# Antibody mutations at an acidic surface of VNG_1115H

An aspartate at the end of a strand marked this site, with more carboxylates nearby and a hydrophobic leucine–alanine–valine stretch just before it. The target was the probable S-adenosyl-L-methionine-binding protein VNG_1115H from Halobacterium salinarum, and the binder was an antibody Fv.

Target sequence: MYATPIGYADTRFETAADAPRQGVETPYAANVQVYESFRGGLVGLEPDDRVVVVWWADDADRDVLAVRDGDRGVFTTRSPARPNPVCITPCELLAVDAADGTLAIRGVDMAHGSPVLDLKPALD

Starting Fv: VH: QVQLVQSGAEVKKPGASVKVSCKAFGYTFTDVHIHWVRQAPGQGLEWVGWIRPKDGKTRYAQKFQGRVTMTRDTSISTAYMELSRLRSDDTAVYYCARPEKGRSLVGFAYWGQGTMVTVSS VL: DIQMTQSPSSVSASVGDRVTIACQASQSIFTALNWYQQRPGKAPQLLIYKASNLQSGVPSRFSGSGSGTDFTLTINSLQPEDFATYYCQQSQQLPYTFGGGTKLEIK

This is the structural model for those sequences.
Amino acid sequence: MYATPIGYADTRFETAADAPRQGVETPYAANVQVYESFRGGLVGLEPDDRVVVVWWADDADRDVLAVRDGDRGVFTTRSPARPNPVCITPCELLAVDAADGTLAIRGVDMAHGSPVLDLKPALD
Amino acid sequence: QVQLVQSGAEVKKPGASVKVSCKAFGYTFTDVHIHWVRQAPGQGLEWVGWIRPKDGKTRYAQKFQGRVTMTRDTSISTAYMELSRLRSDDTAVYYCARPEKGRSLVGFAYWGQGTMVTVSS
Amino acid sequence: DIQMTQSPSSVSASVGDRVTIACQASQSIFTALNWYQQRPGKAPQLLIYKASNLQSGVPSRFSGSGSGTDFTLTINSLQPEDFATYYCQQSQQLPYTFGGGTKLEIK
């Protein structure tokens, strides 16, 4: 199985350590830059839409199955330290340029340059 | 061609309300947000808010929250901005404007001609 | 809210001159900075979008640059029709905010 990134996150956080624990805790602005071949998927996105950014935590420890001294399994958490560090961050869409593939979003929690795998509408 | 045509000038007394219309031509009205921007005489530009014509959802600048109501009638491709409890410092030209479809990040490509609202006793 | 600070507030210049106008955002807006021209009695017209892109139909003597917080509009070889007021505007987030304007007057 292989997932091709559709773009990357352009955030103020140079490393994962600089990013907030959860994007909803702080309303930091950022962009998602979508690569040219995927921009057709942006048709219909509008300001004030709620989108889920699906991204990959490049620096995560992938050998983790247990947390809290073995008291809990990693799949009971949202920790990026897990076998497949696929992360999900609900964000607010502030503005869009579908032709250039740029999404202005708020509520991010990933490092600058993090690969974006997918965008989904939020189920509220 | 995309065109936004606004209603005519209004003169109002303090405490009254005004409703400005913006009729859209040359595109599918429900595809793009309509924004409202005002400009007091000799002053700069101030964003008032937007309406999403598809479902009528709105966002207002905090300064106008509670006094502005934006609506639309999709059957005649027309957006409206109503401002209540008018004061003399609401005297301004009120513009409707929209970005290119799917390009809200790139500013307002199309503007109405403006509607002068004068508030005087 | 993102404050947009525009300078100078006015410029006196002659036809043929090169003029630059500055705009500063209170926080990063990446490249989401747009420039408008407004002639007296008229609606604003979009000149430059996303810092450096020329809107269709705008003469090539207009150019824009910058990213992050600091942006400039440059007009090379001023023409008589360029004497107007210029506004910057950020479109990164709501509320959209404008600079205070720069009036360009004939010397």

All structures and binding outcomes here were predictions, with no measurements behind them. Antibody residues carry HC (heavy chain) or LC (light chain) and are numbered sequentially along each chain; unprefixed residues are the target's.

Initially, HC Arg103 and LC Lys50 formed salt bridges with that aspartate, Asp97, and with Asp100. The CDR-H3 backbone hydrogen-bonded to Val96 and Ala98, while basic CDR-H2 residues met Glu46, Asp48 and Asp49.

## 1. HC R59H/G102L/R103V

This variant was predicted to impair binding severely. It gave no reliable pose, but the replaced arginines had paired with Asp48, Glu92, Asp97 and Asp100, so lost charge complementarity was a plausible cause.

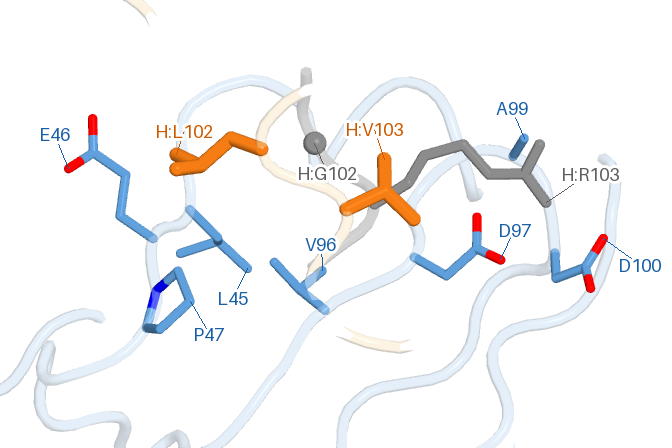
HC R103V and G102L near Val96, Asp97 and Asp100, with old side chains gray, new ones orange and target residues blue. Only one of the repeated predictions is pictured each time, with dashes for its possible hydrogen bonds; the text counts only contacts that most of the models share.

## 2. HC H33F and LC I29Y

Predicted binding improved, and this variant became the reference. HC Phe33 kept the histidine's contact with Glu46 and added Pro47, whose ring suits an aromatic partner. LC Tyr29 lay against Thr11 and Arg12, where isoleucine had made no stable contact. Either gain could have been responsible.

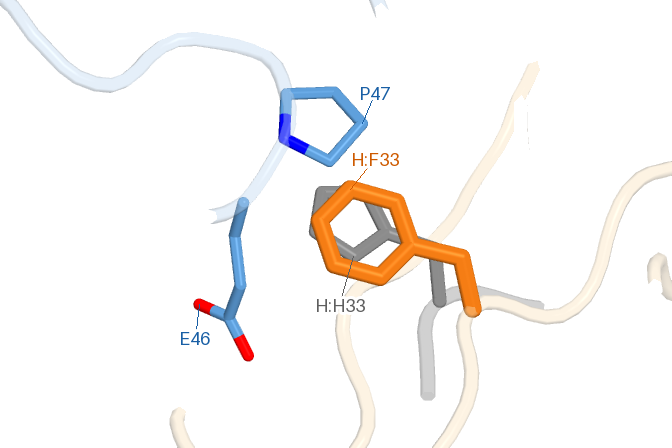
HC H33F beside Glu46 and Pro47.

## 3. HC S104T and LC Q93V

The pair was predicted to impair binding. HC Thr104 kept the serine's hydrogen bonds to Val96 and added packing against Pro47 and Ala95, while LC Val93 stayed peripheral. HC Arg59 approached the like-charged Arg106, but otherwise the contacts offered little explanation.

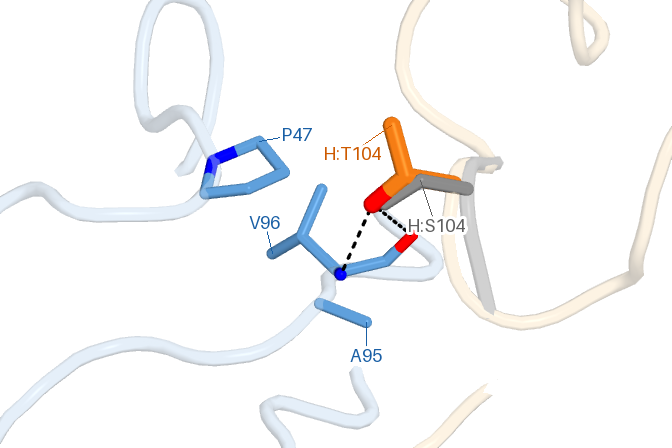
HC S104T with Pro47, Ala95 and Val96.

## 4. HC S104M and LC T31N

These mutations sharply impaired predicted binding, leaving no dependable model of the complex. HC Ser104 had hydrogen-bonded to the Val96 backbone, and LC Thr31 to Asn31. Methionine lacks serine's hydroxyl and needs more room, but its effect could not be separated from the asparagine's.

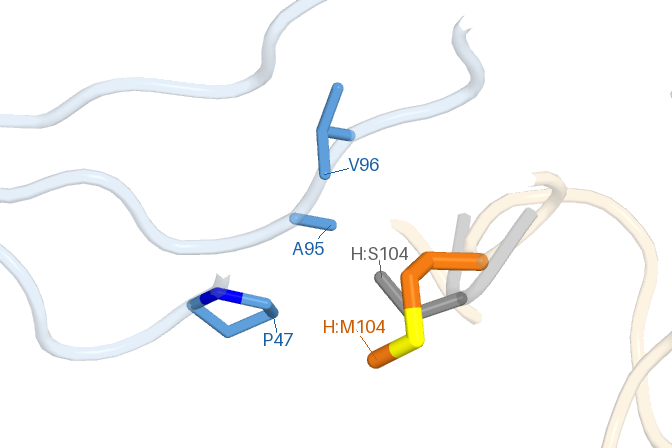
HC S104M near Pro47, Ala95 and Val96.

## 5. HC F33M/P53N and LC A32G

This combination was predicted to improve binding and was carried forward. HC Met33 touched Pro47 but no longer Glu46, and neither HC Asn53 nor LC Gly32 made a lasting contact. Nearby, HC Arg52 traded its Glu46 salt bridge for a hydrogen bond to the Pro47 backbone, HC Lys54 packed against Glu46, and LC Gln93 reached Leu94. The benefit may have been indirect.

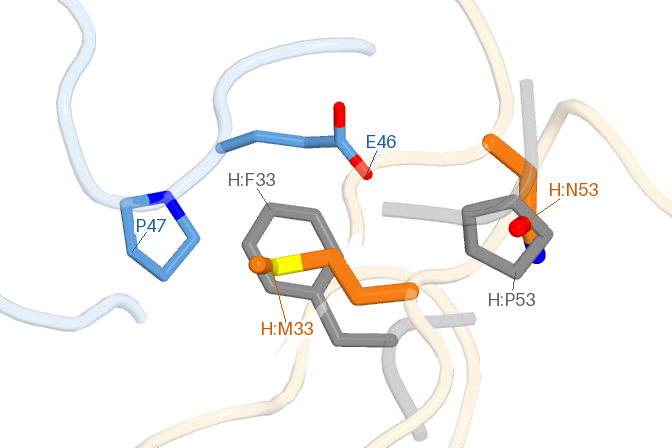
HC F33M and P53N with Glu46 and Pro47.

## 6. HC R52K/G102Y/S104W

Relative to the new reference, predicted binding was impaired. HC Lys52 bridged Glu46 and Asp49, and HC Tyr102 reached Val43. HC Trp104 added packing but gave up the hydroxyl bond to Val96, while Asp48 lost contacts with HC Trp50 and HC Lys57. Extra bulk in CDR-H3 may have unsettled the neighbouring loop.

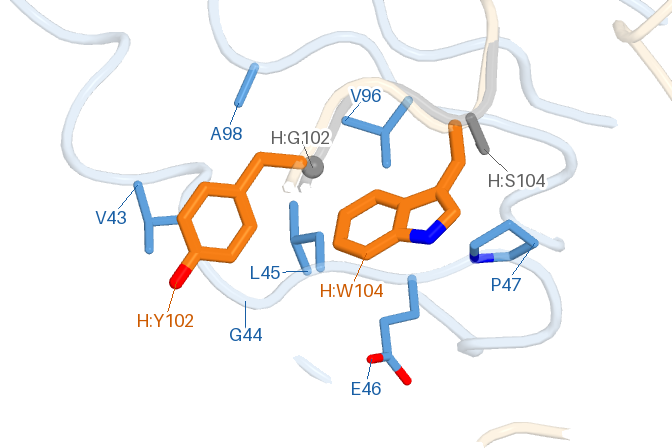
HC S104W and G102Y among Val43, Glu46, Pro47 and Val96.

## 7. HC G102F and LC Q92I

Predicted binding was essentially unchanged, so the reference stood. HC Phe102 preserved the glycine's backbone bond to Ala98 and covered Val43 and Gly44, while LC Ile92 remained marginal. LC Tyr29 lost its hold on Thr11, perhaps offsetting the added packing.

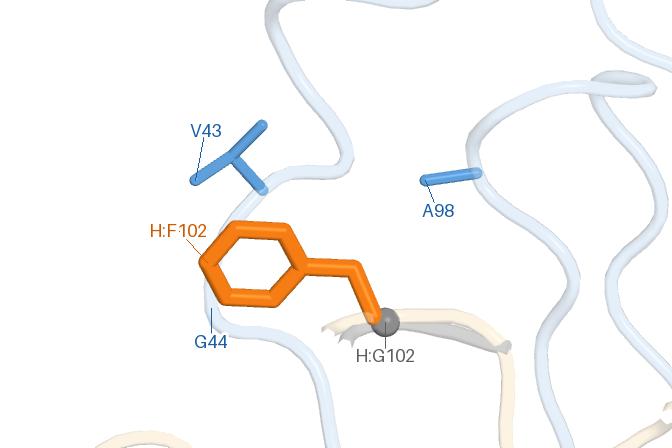
HC G102F with Val43, Gly44 and Ala98.

## 8. HC M33F/N53P and LC S91N

Two reversions and one new mutation were predicted to improve binding, giving the next reference. HC Phe33 again spanned Glu46 and Pro47, HC Arg52 regained Glu46, and LC Phe30 added Asp10 and Thr11. LC Asn91, like the serine, only grazed Ala95. Just LC A32G/S91N separated this design from variant 2, suggesting that those mutations helped indirectly, perhaps through loop shape.

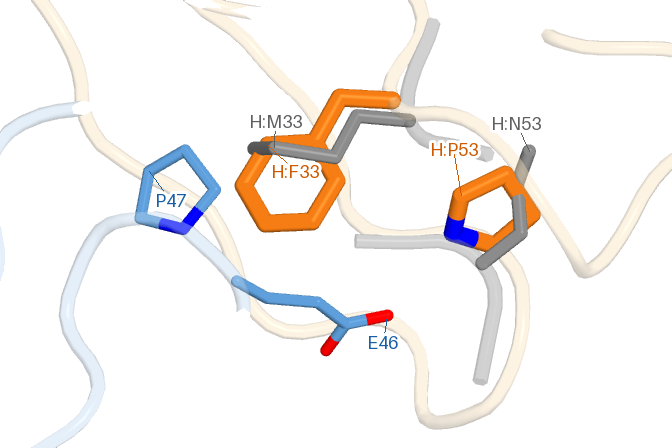
HC M33F and N53P with Glu46 and Pro47.

## 9. HC F33L/K54S and LC Q93E

Together these were predicted to impair binding. LC Glu93 gained a salt bridge to Arg106 and packing against Leu94. However, both heavy-chain positions lost Glu46, and LC Phe30 withdrew from Asp10, Thr11 and Arg12. Those losses apparently outweighed the new ion pair.

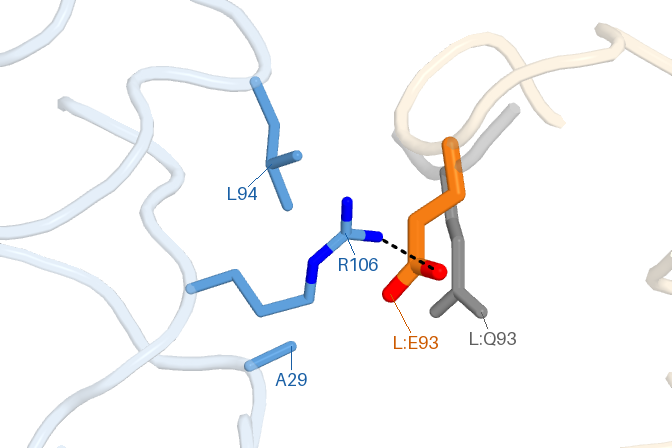
LC Q93E with Ala29, Leu94 and Arg106.

## 10. HC L105V and LC Y96T

A large impairment of binding was predicted, with no trustworthy pose. HC Leu105 had nestled against Ala95, Val96, Asp97 and Thr102, whereas LC Tyr96 had only brushed Leu94. Valine may have been too short for that patch, though losing the tyrosine could also have disturbed the antibody's own packing.

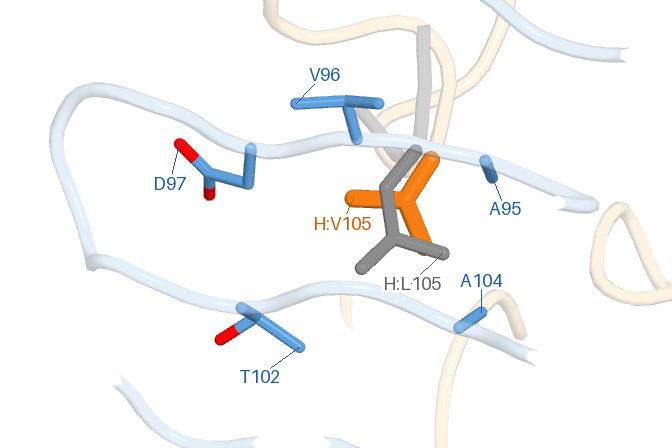
HC L105V near Ala95, Val96, Asp97 and Thr102.

## 11. HC G102R/L105Y and LC Q92V

This set impaired predicted binding. HC Tyr105 retained the leucine's contacts and extended to Asn31, Leu103 and Ala104. HC Arg102 met Val43 without finding an acid, and LC Val92 touched Leu94 instead of Ala104. LC Phe30 lost Asp10, Thr11 and Arg12, possibly because the larger side chains displaced the light chain.

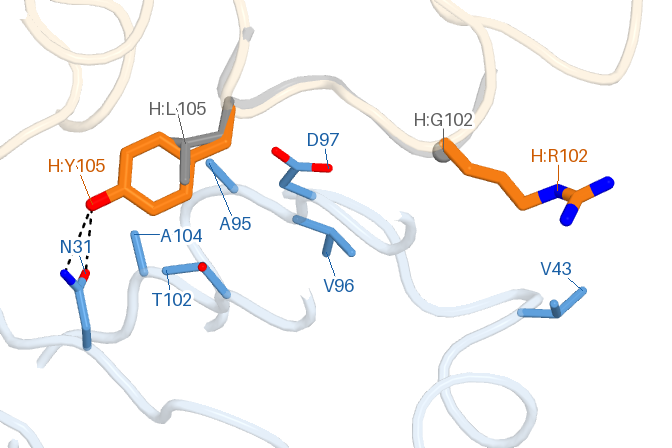
HC L105Y and G102R with Asn31, Val43, Val96 and Ala104.

## 12. HC F33R/K54Y and LC K50H

These changes were predicted to impair binding greatly. HC Arg33 hydrogen-bonded to the Pro47 backbone, but HC Tyr54 made no stable contact and Glu46 lost both its salt bridges. LC His50 still reached Asp97, though without the lysine's ion pairs to Asp97 and Asp100. Weakening both acidic clusters at once probably explained the size of the loss.

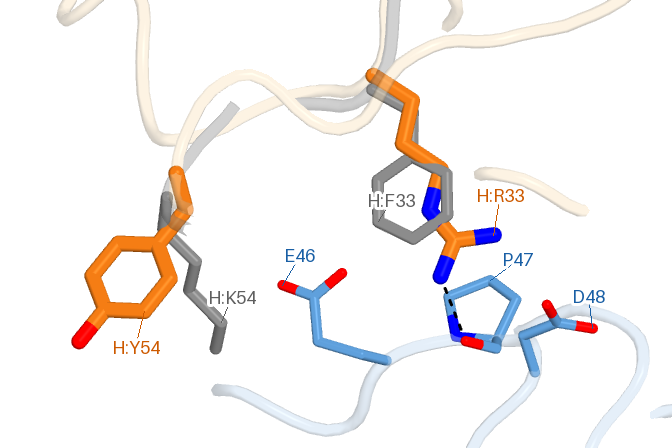
HC F33R and K54Y near Glu46, Pro47 and Asp48.

## 13. HC F33R and LC F30I/T31S

The prediction was for impaired binding. HC Arg33 paired with Glu46 and Asp48, but HC Lys54 lost Glu46 and HC Arg52 lost Asp49, so the added charge seemed merely to redistribute salt bridges. LC Ser31 hydrogen-bonded to Asn31, while LC Ile30 kept none of the phenylalanine's packing.

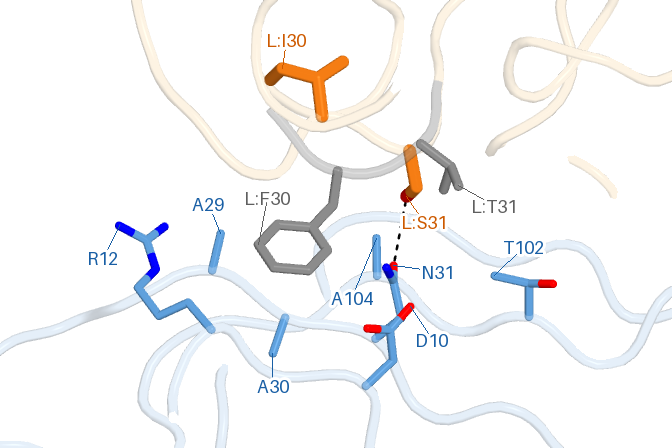
LC F30I and T31S with Asp10, Arg12, Ala30 and Asn31.

## 14. HC W50N/R52W/R103D

Predicted binding was badly impaired, and no convincing pose emerged. The mutations removed the indole that had rested on Asp48 and an arginine from each acidic cluster. HC Asp103 would also be expected to repel Asp97 and Asp100.

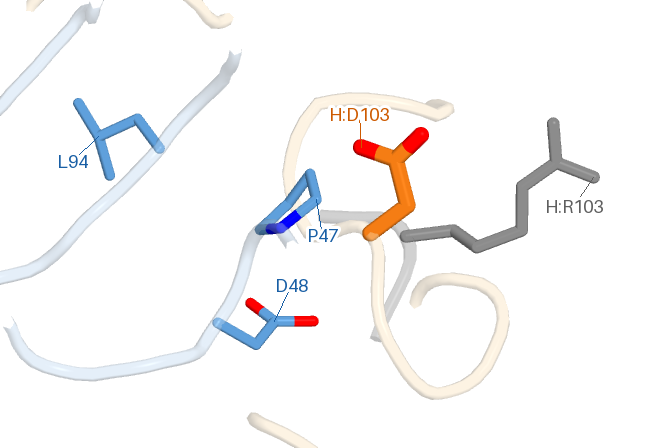
HC R103D, with the old binder laid onto the new pose, near Pro47, Asp48 and Leu94.

## 15. HC G102L/R103N and LC Q92Y

This variant was predicted to impair binding heavily, and its placement was uncertain. LC Gln92 had touched Ala104, but the likelier loss was the charge of HC Arg103, which asparagine could not supply. HC G102L also appeared in variant 1, so it could not be excluded.

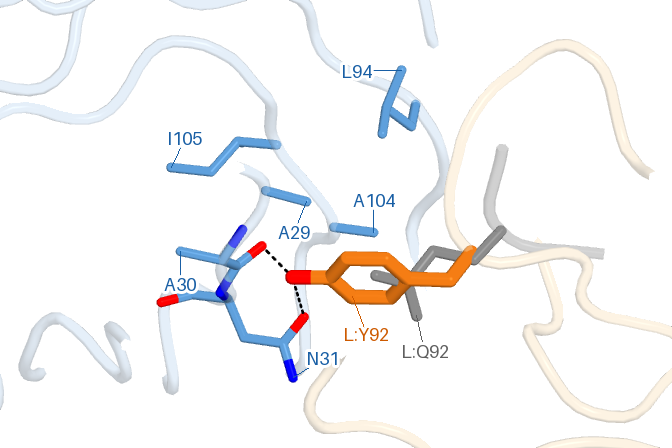
LC Q92Y near Asn31, Leu94 and Ala104.

## 16. LC F30I/T31L

These mutations left predicted binding about level and were not kept. LC Ile30 lost the aromatic ring's broad contact, but LC Leu31 packed against Asn31, and LC Tyr29 gained hydrogen bonds to Asp10 and the Thr11 backbone. Neighbours within CDR-L1 seemed able to compensate.

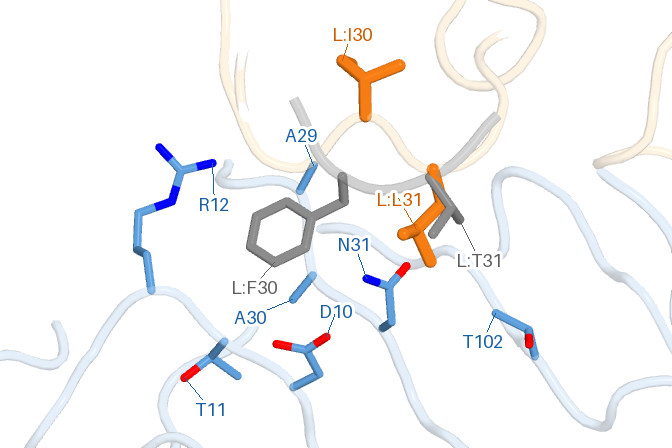
LC F30I and T31L with Asp10, Thr11, Arg12 and Asn31.

## The resulting design and the target's preferences

Variant 8 was the best overall, carrying HC H33F and LC I29Y/A32G/S91N. It was predicted to bind far better than the starting Fv, through a confidently modelled interface.

Final Fv: VH: QVQLVQSGAEVKKPGASVKVSCKAFGYTFTDVFIHWVRQAPGQGLEWVGWIRPKDGKTRYAQKFQGRVTMTRDTSISTAYMELSRLRSDDTAVYYCARPEKGRSLVGFAYWGQGTMVTVSS VL: DIQMTQSPSSVSASVGDRVTIACQASQSYFTGLNWYQQRPGKAPQLLIYKASNLQSGVPSRFSGSGSGTDFTLTINSLQPEDFATYYCQQNQQLPYTFGGGTKLEIK

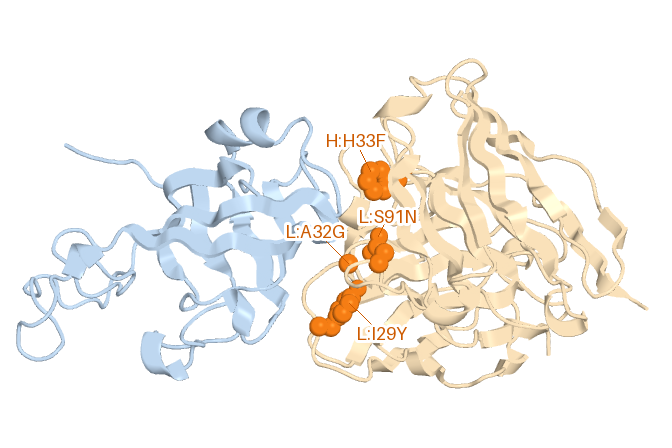
The final complex, with the target pale blue, the binder pale orange and side chains that differ from the start as orange spheres.

The predictions favored positive charge at both acidic clusters: HC Arg103 and LC Lys50 against Asp97 and Asp100, and HC Arg52, HC Lys54, HC Lys57 and HC Arg59 against Glu46, Asp48 and Asp49. Between them, they favored a small HC Ser104 and a hydrophobic HC Leu105, both bonded to the Val96 backbone. Aromatics suited the flanks, with HC Phe33 over Glu46 and Pro47 and tyrosine at LC position 29, while LC Phe30 was replaceable in one setting.

Because every variant combined mutations, these individual preferences remained inferences. On that evidence, the changes to avoid were removing established salt bridges, shortening HC Leu105, and enlarging HC positions 104 or 105, where extra contacts brought no predicted gain.